Antibody Fv design against the Rieske subunit of an actinomycete cytochrome bc1 complex

The starting design was an antibody Fv, modelled against the Rieske iron-sulfur subunit of the cytochrome bc1 complex from Actinomycetes. It sat across a patch of strands and loops, which it reached with CDR-H2, CDR-H3 and CDR-L3. All structures here were predicted, and every effect on binding came from a computational assessment of the interface rather than from an experiment.

Target sequence, possibly a single domain of the subunit: MAAAGVGVTACSGPDEHNPRLPDPNAQATIAKSAVPEGSGVIVGEFVVTQPEKGEFAAYSAACPHQGCNVTDVVGDTIQCACHGSQFAVADGSMTQGPATTGLTPATVTEDGDELQLTA

Starting design: VH: EVQLVESGGGVVQPGGSLRLSCVASGFTFSDSRMNWVRQAPGKGLEWVAFVSRKGSRKYYAESVRGRFTISRDDSKNTVFLQMDSLRPEDTAIYYCAKTDPLGGSDLHRSLLGHWGQGTLVTVSS VL: QSALTQPASVSGSPGQSITISCTGTSSDPGRRYYVSWYRQHPGEAPKAIIFDDSKRLSGISNRFSGSKFGNTASLTISGLQAEDEADYYCAATKGPYTWLFGGGTKVTVL

Predicted structure:
């Protein structure tokens, strides 16, 4: 159920004691207009943020704690529902454990009115 | 041609204040992200402060947090550094530097691509 | 706290190659560092010479090359010339807004 309605993997990975690793082959596309200013959105294996208008950053959605992708962006906070880790929209840094590191950066490239996201 | 011209340096006693200015030309200033970087005599470079395009995000090195304030006035193409509670270790040449984007809109890909010639601040009793 | 470590000095004779290392510590594993290099001649402001770890800025001689393996970036100057005598700094972003500089390396041409 959770995986069907959300662009994230299931809440549990194959090994709960290992961090979920970024997918090196992941890619995604999103319209610039779909990324809320001051916030962000999850697209496939990525979270893309727009801390100020026209400035974008992308991160792997893989939560560095274990087992999960991040699940939601609420205002300026990126959330992982599996164990409650949180990360800042502004820079991907960890703001609440149990994760001990921030999100892994990914590449964003402009293509007209769209953004191309790659690992 | 991008130009950054700093001013406002001088000699001040410990505990004093100075306000540095950096006047920019040769680019659309309102689209720029700006920094101050300092260099103590005979020492290396130390990043000091950052201000975003809209001025809504400001970041500081721990060594100056609470004492220095970066700001910008886009109508004057100017970035400022207000330095309060100055200490002898703040003695340095202060450079204004522009963050140049390298991947268009990608915040993670950037460079300190343009620098002013600096203004000297000496904190001495 | 986390610093970029560079040798204090490196020297070479004209025509030789030298390499300057820049080693970081990872206090935020999973973060990707893009390293840039800056040259500062005496009495002048720094100027960027290398970005994105290995790409030269326009006008920078192909004698300058950059690379990165693991947590160590390197700047190599081949065919060393007198004008290369300067201080060299590596820098990386610490997140999208803030910068961390190495301690600097004085290059002397003998």
């Amino acid at each position: 159920m959770a995986a069907a309605g959300v662009g994230v993997t299931a809440c549990s990975g194959p090994d709960e004691h290992n961090p979920r690793l970024p997918d090196p082959n992941a890619q995604a596309t999103i319209a610039k207009s779909a990324v809320p200013e001051g916030s962000g959105v999850i697209v496939g294996e990525f979270v893309v943020t727009q801390p100020e208008k026209g400035e974008f950053a992308a991160y792997s959605a893989a939560c560095p704690h274990q087992g999960c992708n991040v699940t939601d962006v609420v205002g300026d906070t990126i959330q992982c529902a599996c164990h409650g880790s949180q990360f800042a929209v502004a820079d991907g840094s960890m703001t609440q454990g149990p994760a001990t590191t921030g999100l892994t950066p990914a590449t964003v490239t402009e293509d007209g009115d769209e953004l191309q996201l790659t690992a | 041609e991008v130009q950054l011209v700093e001013s406002g340096g001088g000699v001040v006693q410990p505990g004093g204040s100075l306000r540095l200015s950096c006047v920019a030309s040769g680019f659309t200033f309102s689209d720029s992200r700006m920094n101050w970087v300092r260099q103590a005599p005979g020492k290396g470079l130390e990043w000091v402060a950052f201000v975003s395009r809209k001025g809504s995000r400001k970041y500081y090195a721990e060594s100056v947090r609470g004492r220095f304030t970066i700001s910008r006035d886009d109508s004057k193409n100017t970035v400022f550094l207000q330095m309060d509670s100055l200490r002898p270790e703040d003695t340095a040449i202060y450079y204004c530097a522009k963050t140049d984007p390298l991947g268009g809109s990608d915040l993670h890909r950037s460079l300190l691509g343009h620098w002013g010639q600096g203004t000297l601040v000496t904190v001495s009793s | 706290q986390s610093a970029l470590t560079q040798p204090a000095s490196v020297s070479g004779s004209p025509g030789q190659s030298i390499t300057i290392s820049c080693t970081g510590t990872s206090s935020d594993p999973g973060r990707r560092y893009y390293v840039s290099w800056y040259r500062q001649h005496p009495g002048e402001a720094p100027k960027a010479i290398i970005f994105d770890d290995s790409k030269r800025l326009s006008g920078i001689s192909n004698r300058f090359s950059g690379s990165k393996f693991g947590n160590t970036a390197s700047l190599t100057i081949s065919g060393l010339q007198a004008e290369d005598e300067a201080d060299y700094y590596c820098a990386a972003t610490k997140g999208p807004y803030t910068w961390l500089f190495g301690g600097g390396t004085k290059v002397t041409v003998l």

Residues are numbered sequentially along each chain, not by an antibody scheme, and binder residues are marked VH or VL. CDR-H2 gathered around target E52, which formed hydrogen bonds with VH S52, VH S56 and the backbone of VH K54. VH R53 made a salt bridge with target E55, and VH R57 lay against target P51 and hydrogen-bonded to its backbone.

In CDR-H3, VH S105 and VH L107 paired with target F56 through main-chain hydrogen bonds, VH D106 bonded to the backbone of target V108, and VH H108 rested on target A57, Y59 and P105. From CDR-L3, VL P96 met target D91 and VL Y97 met target A90.

Trial 1 made the substitution VL P96→I, replacing the proline that rested on target D91. Predicted affinity fell sharply, and the starting design remained the working design. The variant could not be placed on the target with confidence, so there were no new contacts to interpret. Proline restricts the backbone, and CDR-L3 may have depended on that restraint for its shape.

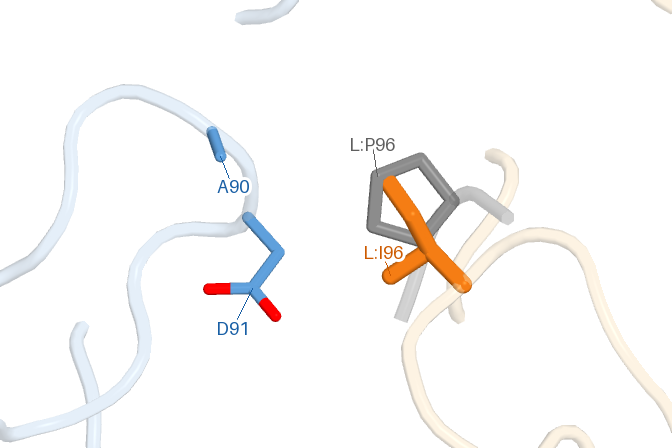
VL P96→I beside target A90 and D91, with the old side chain in gray, the new one in orange and target residues in blue. Dashes in these pictures mark polar contacts in a single prediction; the discussion ignores those that don't recur across predictions.

Trial 2 tested VH S56→R, at a serine that hydrogen-bonded to target E52. The variant was predicted to bind about as well as the working design and was not kept. The arginine only grazed target E37 and E52. A positive charge near glutamates can help, but this long, flexible side chain apparently never settled into a salt bridge.

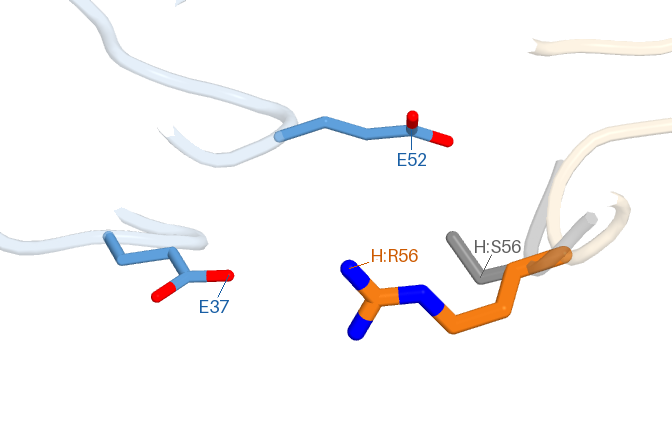
VH S56→R with target E37 and E52.

In trial 3, VL R31→K exchanged one basic residue for another in CDR-L1, where the arginine had only brushed target P105. Predicted affinity was essentially unchanged, so the arginine stayed. The lysine skimmed the target loop from G102 to P105, and neighbouring VL R32 gained a hydrogen bond to target T107. Contacts this light probably gave the target little reason to prefer either side chain.

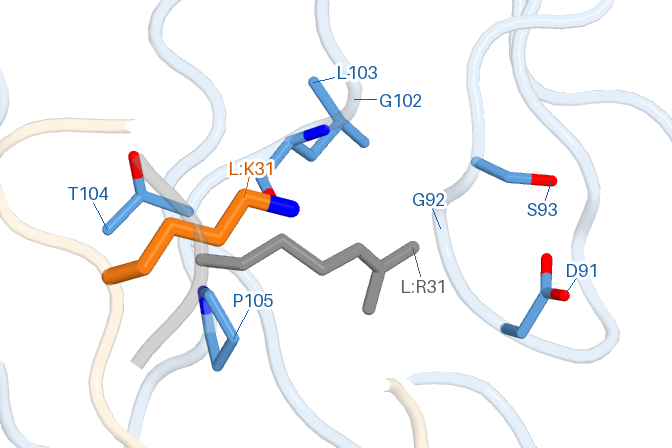
VL R31→K with target D91 to S93 and G102 to P105.

Trial 4 introduced VH G55→E at a CDR-H2 glycine in marginal contact with target E52. It performed on a par with the working design in silico and was set aside. The glutamate found no lasting partner. VH R57 gained a salt bridge with target E52, while VH S52 lost its hydrogen bond to that residue and VL Y97 came away from target A90. These shifts may have roughly cancelled.

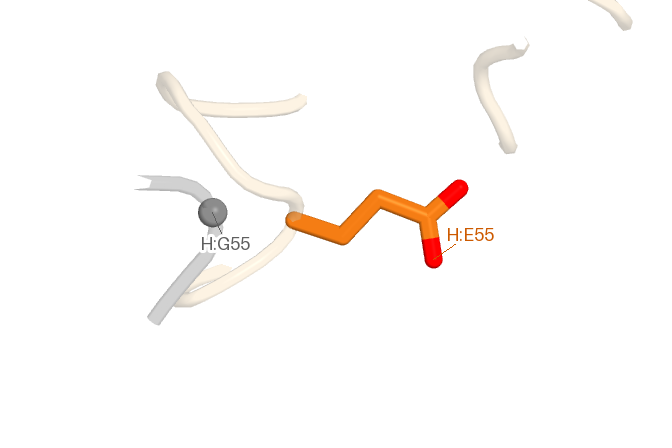
VH G55→E, with no target residue near enough to be drawn.

Trial 5 put a polar side chain in place of the proline lying against target D91, with VL P96→Q. This variant was predicted to bind far worse, and the proline was retained. No reliable binding geometry emerged. Since a branched hydrophobic residue and a flexible polar one fared alike, the likelier cause was the loss of proline's compact, rigid ring.

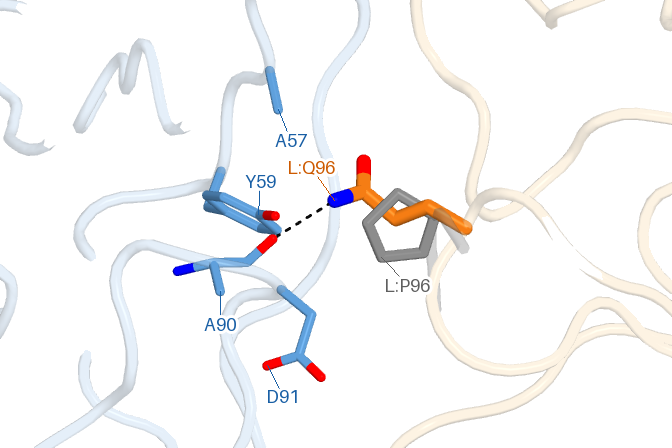
VL P96→Q with target A57, Y59, A90 and D91.

Trial 6 made VH G103→I in CDR-H3, where the glycine had only slight contact with target V108. The substitution was expected to reduce affinity greatly and was dropped. The modelled complex was too uncertain for its contacts to explain why. Glycine permits tight turns that a β-branched residue resists, so isoleucine may have distorted the loop leading into the target.

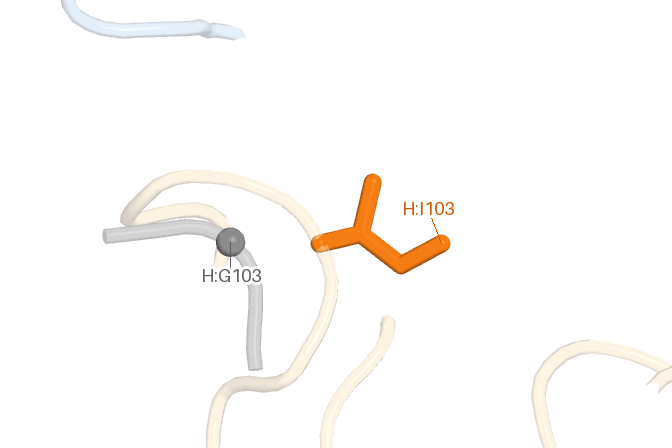
VH G103→I, with no target residue within drawing distance.

In trial 7, VH D106→Y replaced the aspartate that lay against target V108 and hydrogen-bonded to its backbone. The variant underperformed the working design in silico by a wide margin and was not adopted. It yielded no trustworthy placement on the target. A short carboxylate is well suited to accepting a hydrogen bond from a backbone amide, and a bulky ring probably could not reproduce that geometry.

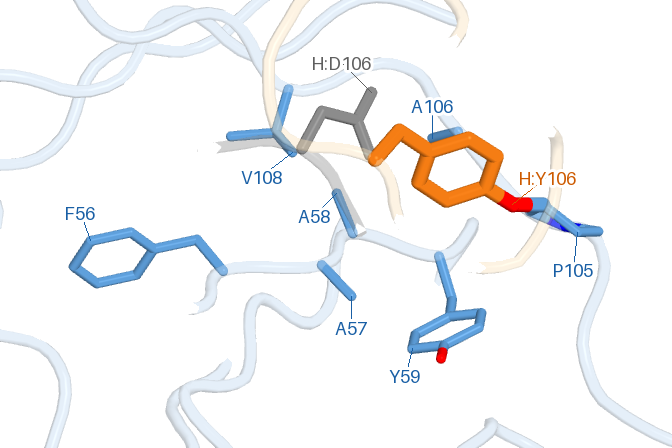
VH D106→Y with target F56 to Y59, P105, A106 and V108.

Trial 8 tried VH D106→M at the same aspartate, the partner of the target V108 backbone. Predicted affinity fell steeply, leaving the working design as it was. Again the position of the Fv was uncertain. Methionine is flexible and packs readily but accepts hydrogen bonds poorly, which suggested that hydrophobic contact could not stand in for the aspartate's short polar reach.

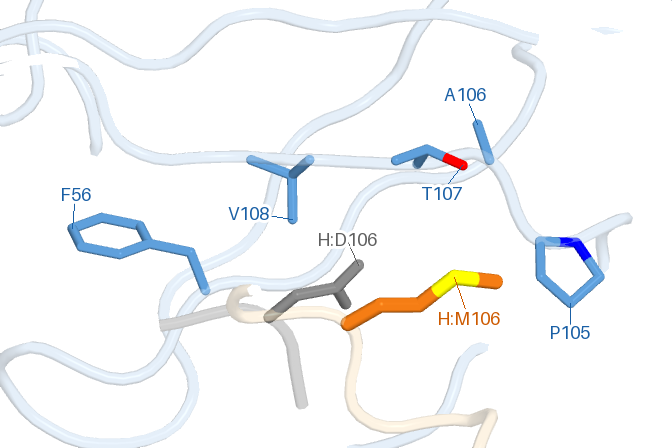
VH D106→M with target F56 and P105 to V108.

Trial 9, VH S56→G, removed a hydroxyl that bonded to target E52. Little effect on affinity was predicted, and the serine was kept. The glycine made no persistent contact, and VH S52 also lost its bond to target E52, but VH R57 formed a salt bridge with that glutamate. With both arginine and glycine tolerated, the hydrogen bond from VH S56 appeared dispensable, perhaps because target E52 had other partners within reach.

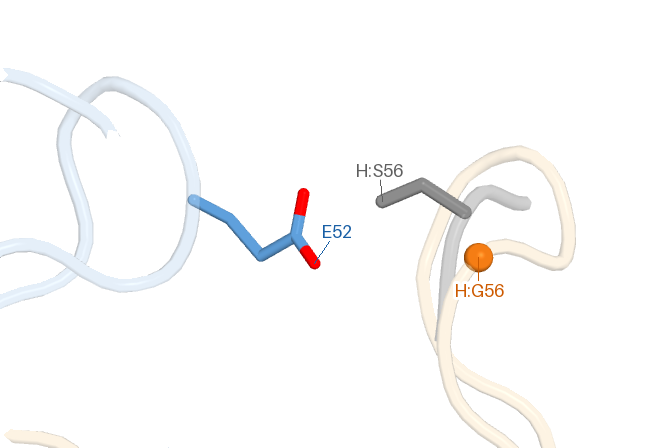
VH S56→G with target E52.

Trial 10 made VH S52→N at another serine hydrogen-bonded to target E52. The variant outperformed the starting design in silico and became the working design. The asparagine kept the bond to target E52, while VH R57 lost its bond to the backbone of target P51 and VL Y97 no longer rested on target A90. The contacts did not account for the gain, although the longer amide may have met the glutamate at a better distance or angle.

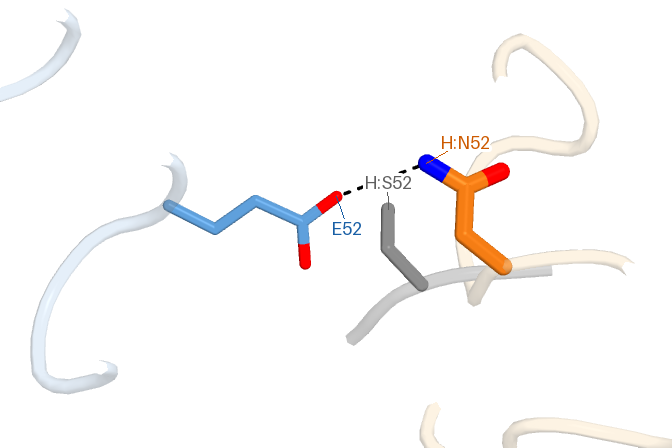
VH S52→N with target E52.

Trial 11 tested VH Y59→D at a CDR-H2 tyrosine that, in the working design, leaned on target D91 and hydrogen-bonded to it. The variant was predicted to bind worse, so the tyrosine stayed. The aspartate held no stable contact with the target. VH R57 left target A90 for a salt bridge with target D91, and VL Y97 returned to target A90, but this apparently did not compensate. Losing the ring and its hydroxyl was the likely cost, possibly compounded by placing a negative charge near an acidic target residue.

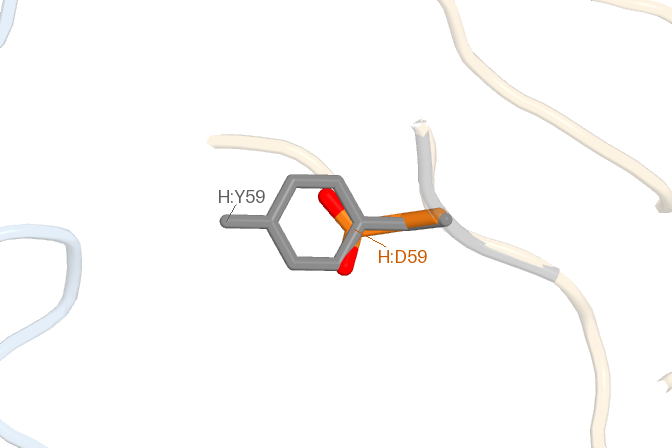
VH Y59→D, with the old binder laid onto the new pose and no target residue close enough to be drawn.

In trial 12, VH S105→V replaced a serine that sat against target F56 and E110, with a main-chain hydrogen bond to the former and a side-chain bond to the latter. Predicted affinity rose markedly, and the valine joined VH N52 in the working design. It preserved the main-chain bond and the packing against both residues, while giving up the hydrogen bond to target E110. Elsewhere, VL R32 settled against target P105 and VH L107 lost contact with target A57. Valine's methyl groups probably suited the phenylalanine ring and the aliphatic part of the glutamate, and its preference for an extended backbone may have steadied the main-chain pairing.

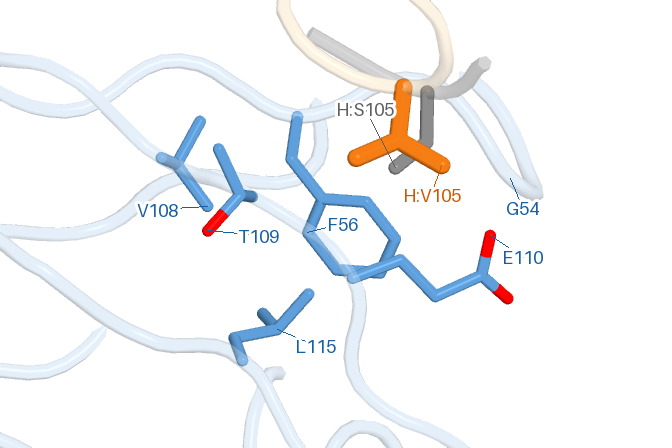
VH S105→V with target G54, F56, V108 to E110 and L115.

Trial 13 introduced VH R57→Y, at an arginine that by then rested on target A90. This substitution was expected to enhance affinity and was carried forward. The tyrosine lay against both target P51 and A90. In addition, VH R53 came against target E52, the backbone of VH K54 bonded to that glutamate, and VH L107 regained target A57. A flat ring plausibly covered the small nonpolar proline and alanine better than a mobile, charged chain had, and may have helped seat the surrounding loops.

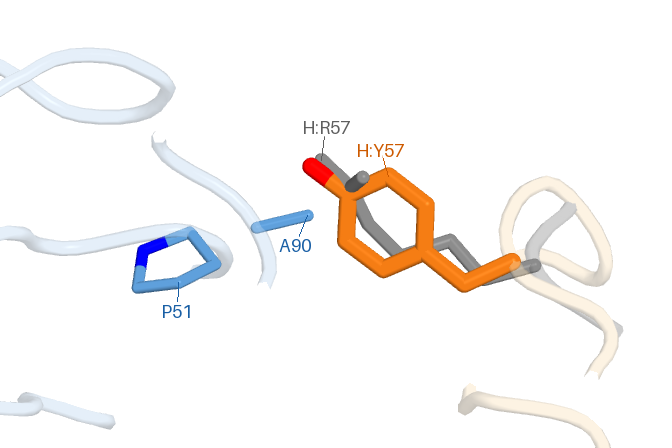
VH R57→Y with target P51 and A90.

Trial 14 applied VH D106→Y to the updated working design, in which the aspartate still lay on target V108 and bonded to its backbone. The variant was predicted to bind much worse and was discarded. This time the contacts could be read: the tyrosine lay against target T107 and V108 and hydrogen-bonded to the backbone of target A106 instead. VH H108 gained a hydrogen bond to target Y59 but left target A57, and VL Y34 lost its bond to target T107. The new contacts seemingly could not replace the aspartate's fit to the backbone, in keeping with the earlier substitutions there.

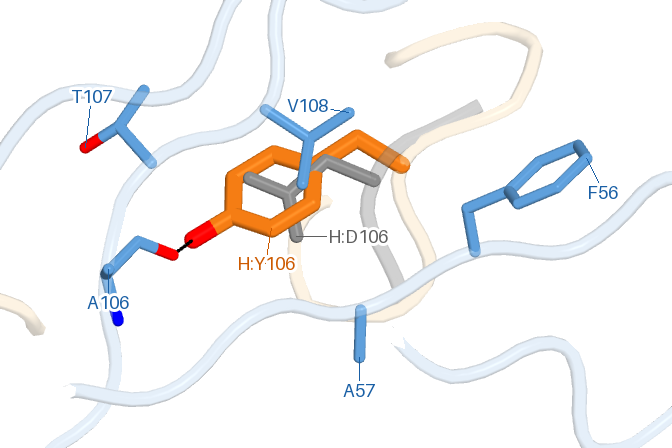
VH D106→Y with target F56, A57 and A106 to V108.

The best design overall carried VH S52→N, VH S105→V and VH R57→Y. It was predicted to bind far better than the starting design, and its interface was modelled with confidence.

Final design: VH: EVQLVESGGGVVQPGGSLRLSCVASGFTFSDSRMNWVRQAPGKGLEWVAFVNRKGSYKYYAESVRGRFTISRDDSKNTVFLQMDSLRPEDTAIYYCAKTDPLGGVDLHRSLLGHWGQGTLVTVSS VL: QSALTQPASVSGSPGQSITISCTGTSSDPGRRYYVSWYRQHPGEAPKAIIFDDSKRLSGISNRFSGSKFGNTASLTISGLQAEDEADYYCAATKGPYTWLFGGGTKVTVL

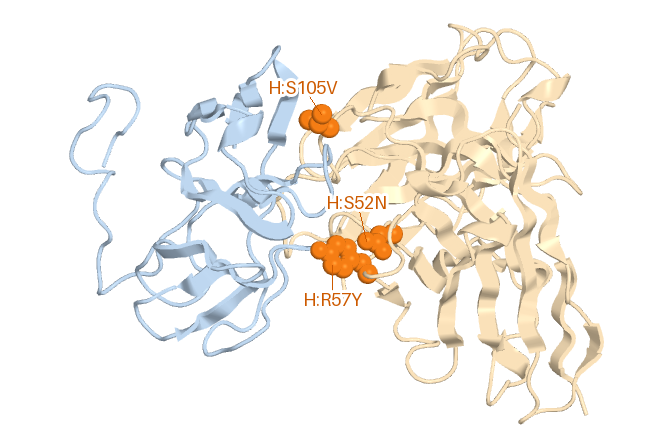
The whole final complex, with the target in pale blue, the binder in pale orange and the side chains that differ from the start as orange spheres.

Taken together, the predictions favored a CDR-H3 paired with the main chain of target F56, with a small branched hydrophobic residue at VH 105 and aspartate at VH 106 facing the backbone of target V108. In CDR-H2 they favored asparagine at VH 52 for target E52, an aromatic ring at VH 57 over target P51 and A90, and tyrosine at VH 59 for target D91. Packing by VH L107 and VH H108, and salt bridges from VH R33 and VH R53 to target E55 and from VH K54 to target E37, also featured in the final model, though no trial tested them.

The substitutions tried at VH 55, VH 56 and VL 31 made little predicted difference. The predictions argued against an acidic residue at VH 59, a larger uncharged side chain at VH 106, isoleucine in place of VH G103, and replacing VL P96. That glycine and proline had only modest contact with the target and probably mattered for the shape of their loops.